# Substitutions in a minibinder against a Luteibacter Gp36 family protein

The target is a phage protein of the Gp36 family from Luteibacter.

Target sequence: MQITAAQLVTRFGAEEIAAIAVPKWLDPLTPDQMSAAANGDDLSQWADAAKLSAQSALSRIETVSGRAATELAYYLRFRAPTADAPVWLPDDTLELARYHLYDAAGNADSTVRLRYQDVIKRLKALMDEDAANGVSEGDKGGAPVVISNPRVFSRNTLRRW

Starting minibinder: SEKEKRKKLLDTFIKMVKKQIAKYSKMMEKAKKEGNIEEYEELKKDYQEIMALLQKFEIERLQ

Structure prediction before any mutation:
Amino acid sequence: MQITAAQLVTRFGAEEIAAIAVPKWLDPLTPDQMSAAANGDDLSQWADAAKLSAQSALSRIETVSGRAATELAYYLRFRAPTADAPVWLPDDTLELARYHLYDAAGNADSTVRLRYQDVIKRLKALMDEDAANGVSEGDKGGAPVVISNPRVFSRNTLRRW
Amino acid sequence: SEKEKRKKLLDTFIKMVKKQIAKYSKMMEKAKKEGNIEEYEELKKDYQEIMALLQKFEIERLQ
């Protein structure tokens, strides 16, 4: 699954995402501006300061989305190639990206950390279950399959293909 | 062309980010002179992020 700015805005709201994605040393974006930027609207008529804030916010989102995808790939490394993604995984993936935005903004408080820890706990439980199932069924080629890039992460399939 | 429009926009962004670098350099000098170590360290963190953004735009400008 690919994490997009539009998905984050839809899930958490433009006000929250603008507050943690726009660097504090740049002009803030309004919620409407954050939504427009996240949706890829034409920004050519915006003031240059707003364009810079939008570009910087989208860049930060891209960076933390990559970090979240790498983190997710670690926890999914024992997953059988034929396994479907748990129904909760898309929402938890967005929670990972949101945590990393809070961390980048320097705003990660105890509540945000607890939500992140809950996501990691679910992911670790899935990883432990997947590892145990592999042992029970015997080795499936020895080494774990590594998911290299989330841009094609659509069914949480591991390298068997 | 779209490539020329992108380069001009990046030039504008680089100019604006350089103004922020100059602003933060002055704020850091003031905090240091006043002995406000906590504020100096917070400004330095922001300054490092501004420098990273400048590098990103300069690399993109060359492409």

All structures and binding effects described here are computed, and confirming them would take experiments.

## Ile50Met

The first mutant replaces Ile50, which lies in the binder's second helix and rests against Trp25 in a target loop. This substitution is predicted to boost binding, and the mutant becomes the parent for further changes. Met50 keeps the same partner, and its longer, unbranched side chain may mould better to the indole ring.

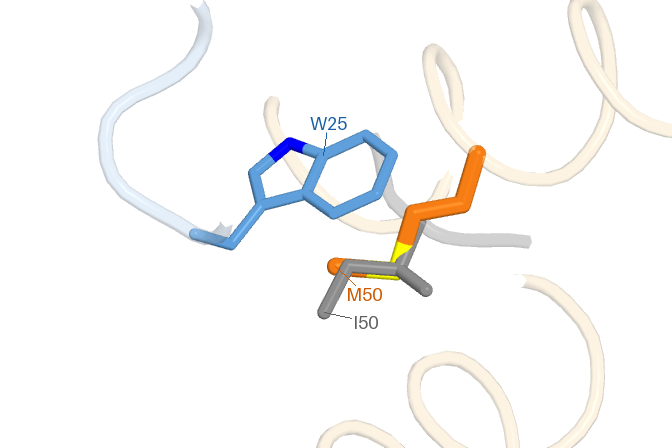
Ile50Met beside target Trp25, with the old side chain in gray, the new one in orange and target residues in blue. Throughout, dashed lines are the polar contacts of just the one model drawn; some don't hold up in repeat predictions, and the text doesn't count them.

## Phe13Gly/Phe57Leu

Phe13, in the binder's first helix, packs against target Lys51, Leu52 and Gln55, while Phe57, in the second, also meets Leu52 and Gln55. Changing both is predicted to diminish binding sharply, so the parent stays. No reliable binding pose emerges. Losing both rings probably uncovers this stretch of target helix, and glycine may also destabilize the binder's own helix.

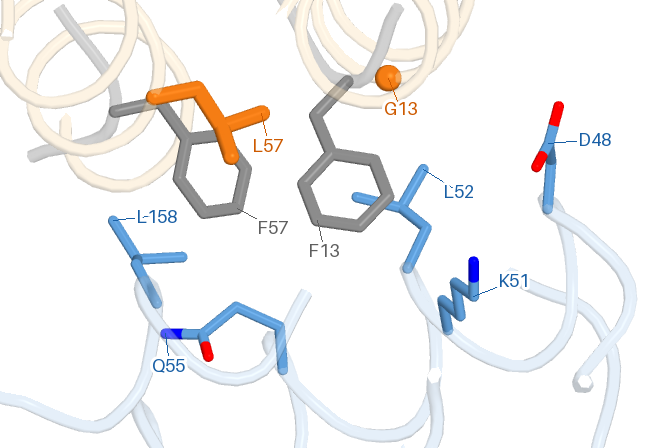
Phe13Gly/Phe57Leu with target Asp48, Lys51, Leu52, Gln55 and Leu158.

## Val17Thr

Val17, in the binder's first helix, lies against target Leu52. Threonine here is predicted to diminish binding and is not kept. Thr17 only grazes the leucine. Although similar to valine in shape, it trades a methyl for a hydroxyl, which likely suits this nonpolar neighbour poorly.

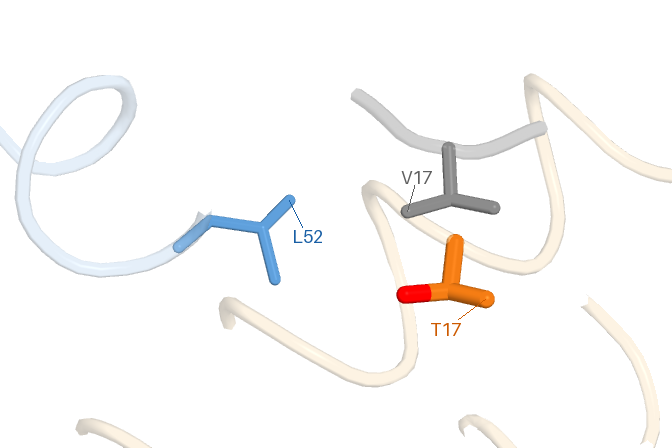
Val17Thr beside target Leu52.

## Tyr24Val/Lys56His

In the parent, Tyr24 of the first helix packs against target Trp25, and Lys56 of the second forms a salt bridge with target Glu62. The double mutant is predicted to diminish binding and is set aside. Val24 has no lasting target contact and His56 merely brushes Gln55 and Ser59, although binder Glu60 gains contact with target Leu158. Either the lost aromatic packing or the lost charge pair could be responsible.

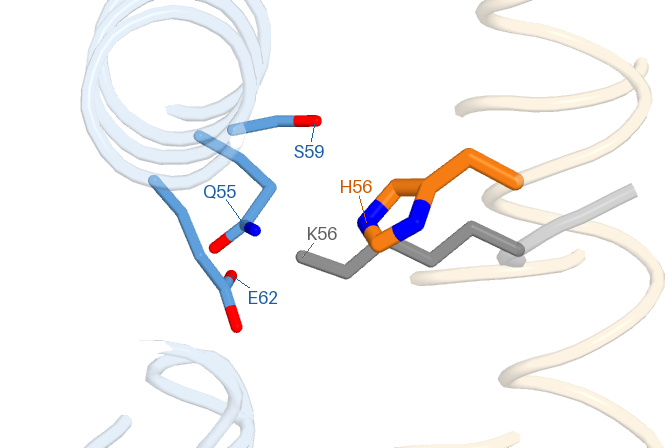
Lys56His with target Gln55, Ser59 and Glu62.

## Glu49Asp/Lys56His

Here Lys56His accompanies a shorter acid at binder position 49, where glutamate pairs with target Arg60. Predicted binding is essentially unchanged, and the parent is retained. Asp49 preserves the salt bridge, while His56 loses the link to Glu62 and only skims Ser59. That link therefore looks dispensable, which points to Tyr24Val as the likelier cost in the previous mutant.

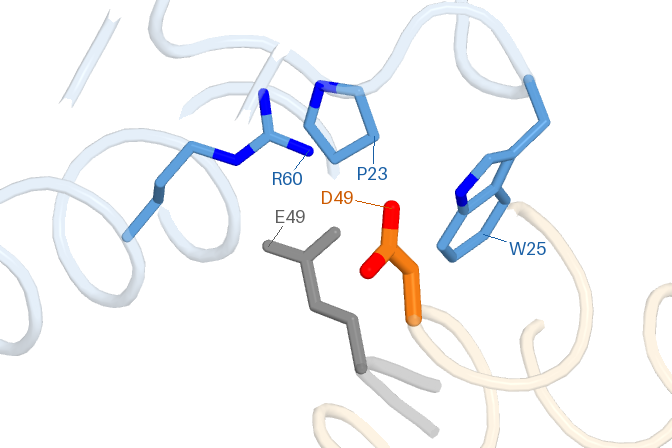
Glu49Asp with target Pro23, Trp25 and Arg60.

## Gln20Ile/Phe57Ser

Gln20, in the binder's first helix, contacts target Trp25, and Phe57 covers target Leu52 and Gln55. Together these substitutions are predicted to diminish binding greatly, and the mutant is dropped. Its placement on the target is uncertain. Small, polar serine is a plausible cause because it cannot replace the ring's packing, but this pair does not separate the two effects.

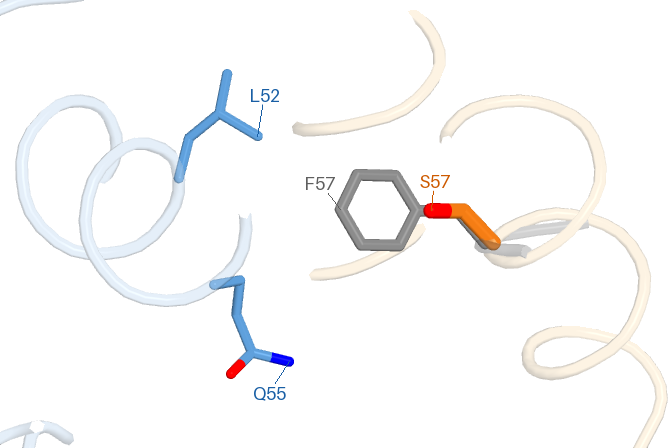
Phe57Ser laid onto the parent's pose, with target Leu52 and Gln55.

## Val17Phe/Phe57Met

Binder Val17 and Phe57 both touch target Leu52, from different helices. Enlarging the first and making the second flexible is predicted to diminish binding severely, leaving the parent in place. The model finds no convincing pose. Phe17 may crowd a space suited to valine, or Met57 may lack the flat surface needed there.

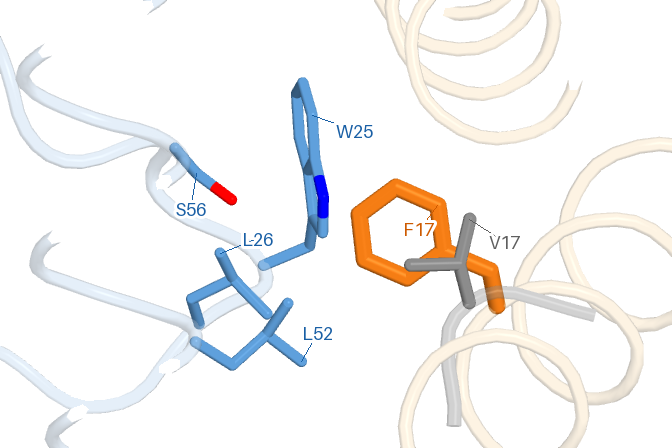
Val17Phe with target Trp25, Leu26, Leu52 and Ser56.

## Phe13Tyr

This mutant adds a hydroxyl to the binder ring that sits against target Lys51, Leu52 and Gln55. The addition is predicted to diminish binding and is not adopted. Tyr13 touches the same residues, so the contacts alone do not explain the loss. The hydroxyl may be costly to bury or may nudge the ring out of position.

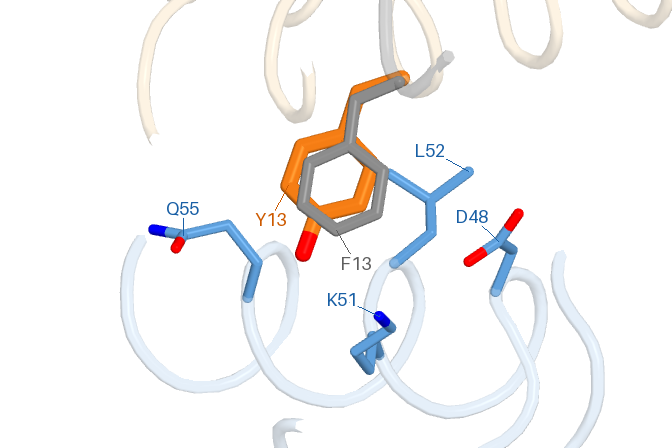
Phe13Tyr with target Asp48, Lys51, Leu52 and Gln55.

## Phe13Tyr/Asp46Glu

Phe13Tyr is now combined with a longer acid in place of Asp46, which sits in the binder's second helix against target Trp25. The pair is predicted to diminish binding, and the parent stands. Tyr13 keeps the phenylalanine's partners, while Glu46 retains Trp25 and both packs and forms a salt bridge with target Lys24. These contacts apparently do not offset the tyrosine.

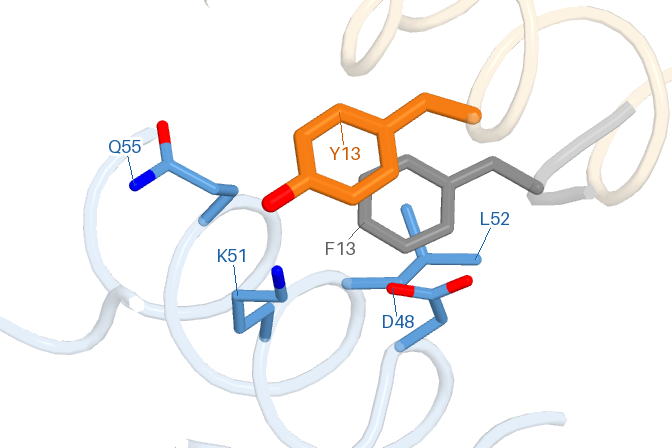
Phe13Tyr with target Asp48, Lys51, Leu52 and Gln55.

## Asp46Thr/Leu53Ile

Asp46 and Leu53 both face target Trp25 from the binder's second helix. Their joint replacement is predicted to diminish binding by a large margin and is discarded. Yet Thr46 and Ile53 still touch Trp25, and binder Val17 now does too, so lost contacts are not the explanation. Both new residues are beta-branched and may strain the helix, and threonine also removes a negative charge near target Lys24.

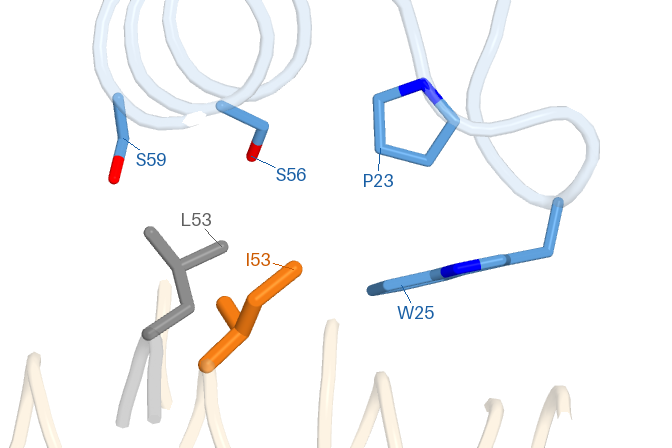
Leu53Ile with target Pro23, Trp25, Ser56 and Ser59.

## Met50Trp/Leu53Thr

Binder Met50 and Leu53, a helical turn apart, both press against target Trp25. This mutant is predicted to diminish binding drastically and goes no further. It has no dependable docked arrangement. A bulky tryptophan could obstruct the target's indole, while threonine offers less nonpolar surface than leucine, and either might disrupt the site.

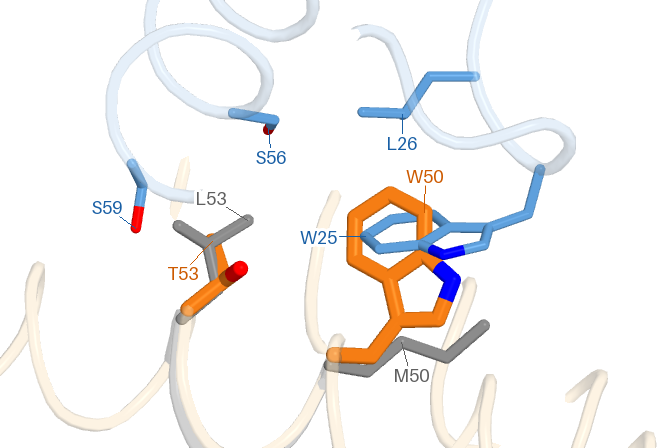
Met50Trp/Leu53Thr laid onto the parent's pose, with target Trp25, Leu26, Ser56 and Ser59.

## Phe13Met

A flexible nonpolar chain replaces the binder ring that meets target Lys51, Leu52 and Gln55. On its own, this substitution is predicted to diminish binding steeply, and Phe13 is retained. Met13 reaches the same residues, but binder Tyr24 loses contact with target Trp25. Taken with the glycine and tyrosine mutants, this suggests that a rigid, unsubstituted ring helps seat the whole binder.

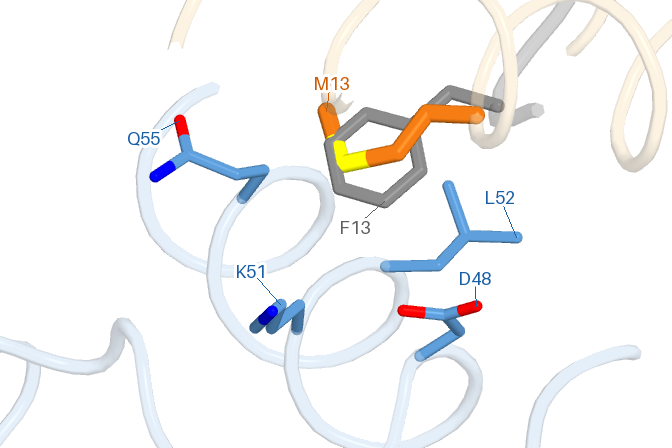
Phe13Met with target Asp48, Lys51, Leu52 and Gln55.

## Leu9Gln/Gln20Ile

In the parent's first helix, Leu9 packs against target Lys51 and Gln20 against target Trp25. Changing the two is predicted to boost binding, and this mutant becomes the new parent, carrying Met50 with it. Gln9 only lightly touches Lys51 and Gln55, while Ile20 packs on Trp25. Elsewhere, binder Arg6 gains a hydrogen bond to target Gln55, and binder Glu49 gains contact with Trp25.

Isoleucine plausibly suits the indole better than a polar amide does, though neither substitution is tested alone. Its tolerance here suggests that Phe57Ser drove the loss in Gln20Ile/Phe57Ser.

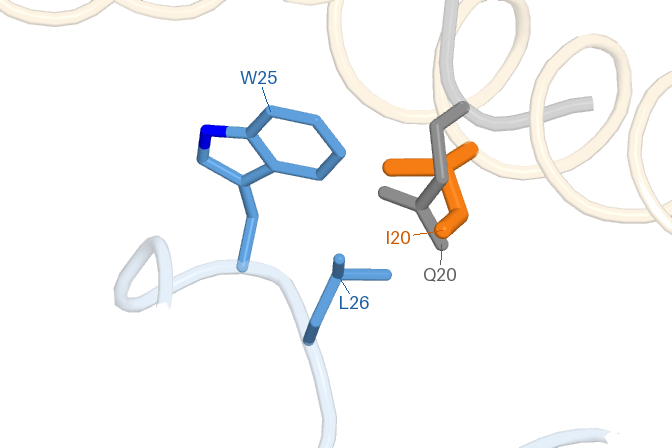
Gln20Ile with target Trp25 and Leu26.

## Leu43Asp

Leu43, in the binder's second helix, makes no persistent contact with the target. Aspartate leaves predicted binding about where it was and is not carried forward. Asp43 also stays clear of the target, which probably explains why the added charge matters so little.

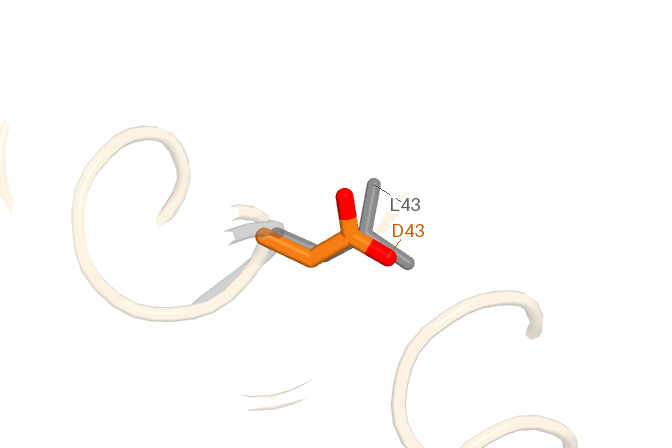
Leu43Asp, with no target residue near enough to draw.

## Ile21Ala

Ile21 follows Ile20 in the binder's first helix but has no stable target partner. Trimming it to alanine is predicted to have little effect on binding, so the parent remains. Ala21 has no partner either. Binder Leu53 loses its contact with target Trp25, a loss that the other residues around the indole may cushion.

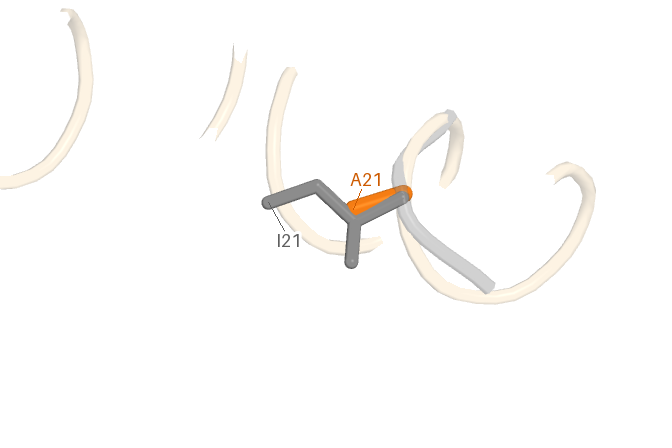
Ile21Ala, with no target residue near enough to draw.

## Lys15Arg

Lys15, in the binder's first helix, does not steadily engage the target. No appreciable change in binding is predicted for arginine, and lysine is kept. Arg15 preserves the charge and likewise makes no regular contact, consistent with a position outside the interface.

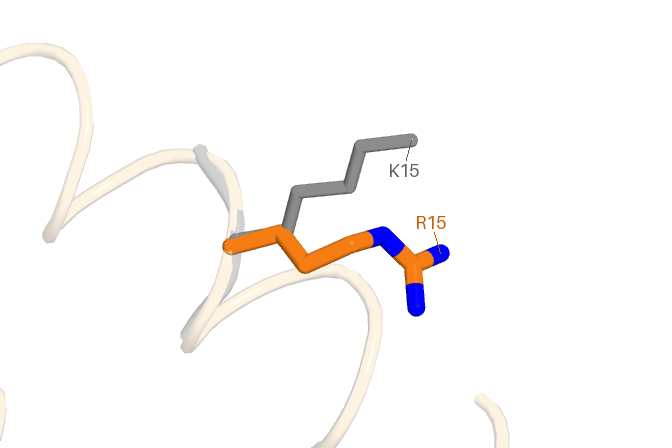
Lys15Arg, with no target residue near enough to draw.

## Ile37Met/Lys45Arg

In the binder's second helix, Ile37 has no lasting target contact and Lys45 just grazes target Asp103. The mutant is predicted to bind about as well as the parent and does not replace it. Neither Met37 nor Arg45 holds a target contact, suggesting that the touch on Asp103 contributes little.

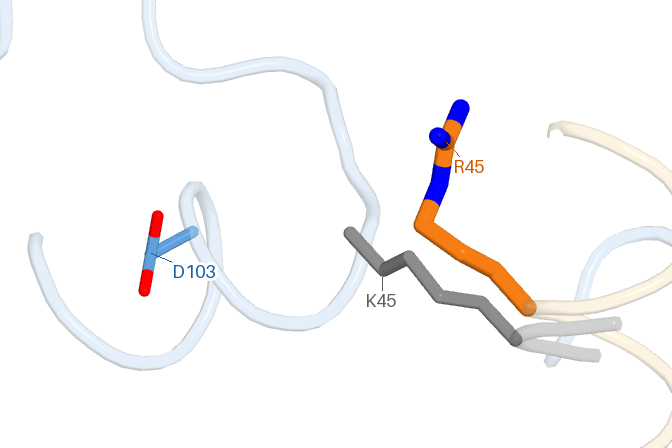
Lys45Arg with target Asp103.

## The final design and what the target favors

The best design overall is Leu9Gln/Gln20Ile/Ile50Met. It has a confidently modelled interface and is predicted to bind far better than the starting minibinder.

Final sequence: SEKEKRKKQLDTFIKMVKKIIAKYSKMMEKAKKEGNIEEYEELKKDYQEMMALLQKFEIERLQ

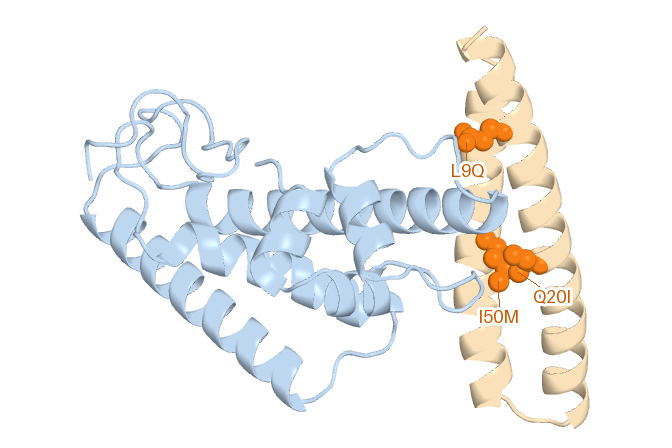
The final complex, with the target in pale blue, the binder in pale orange and the side chains that differ from the start as orange spheres.

The predictions favor close, mainly nonpolar packing on two target features. One is loop residue Trp25, surrounded by binder Ile20, Tyr24, Asp46, Glu49, Met50 and Leu53. Methionine is preferred to isoleucine at 50, and paired substitutions tentatively support isoleucine at 20, an aromatic ring at 24 and leucine at 53.

The other is the helix around target Leu52, covered by binder Phe13, Met16, Val17 and Phe57, with Thr12 against target Asp48. Position 13 favors phenylalanine over both tyrosine and methionine, and position 17 favors a small nonpolar side chain. Phe57 appears important, although it is never changed alone.

Polar contacts complete the modelled interface. Binder Asp46 and Glu49 pair with target Lys24 and Arg60, and Arg6 hydrogen bonds to target Gln55. Binder Lys56 reaches target Ser59 and Glu62 but seems replaceable, and the changes tried at 15, 21, 37, 43 and 45 matter little. The predictions argue against adding hydroxyls at 13 or 17, removing the rings at 13 or 57, and placing bulky or beta-branched residues along the second helix where it faces Trp25.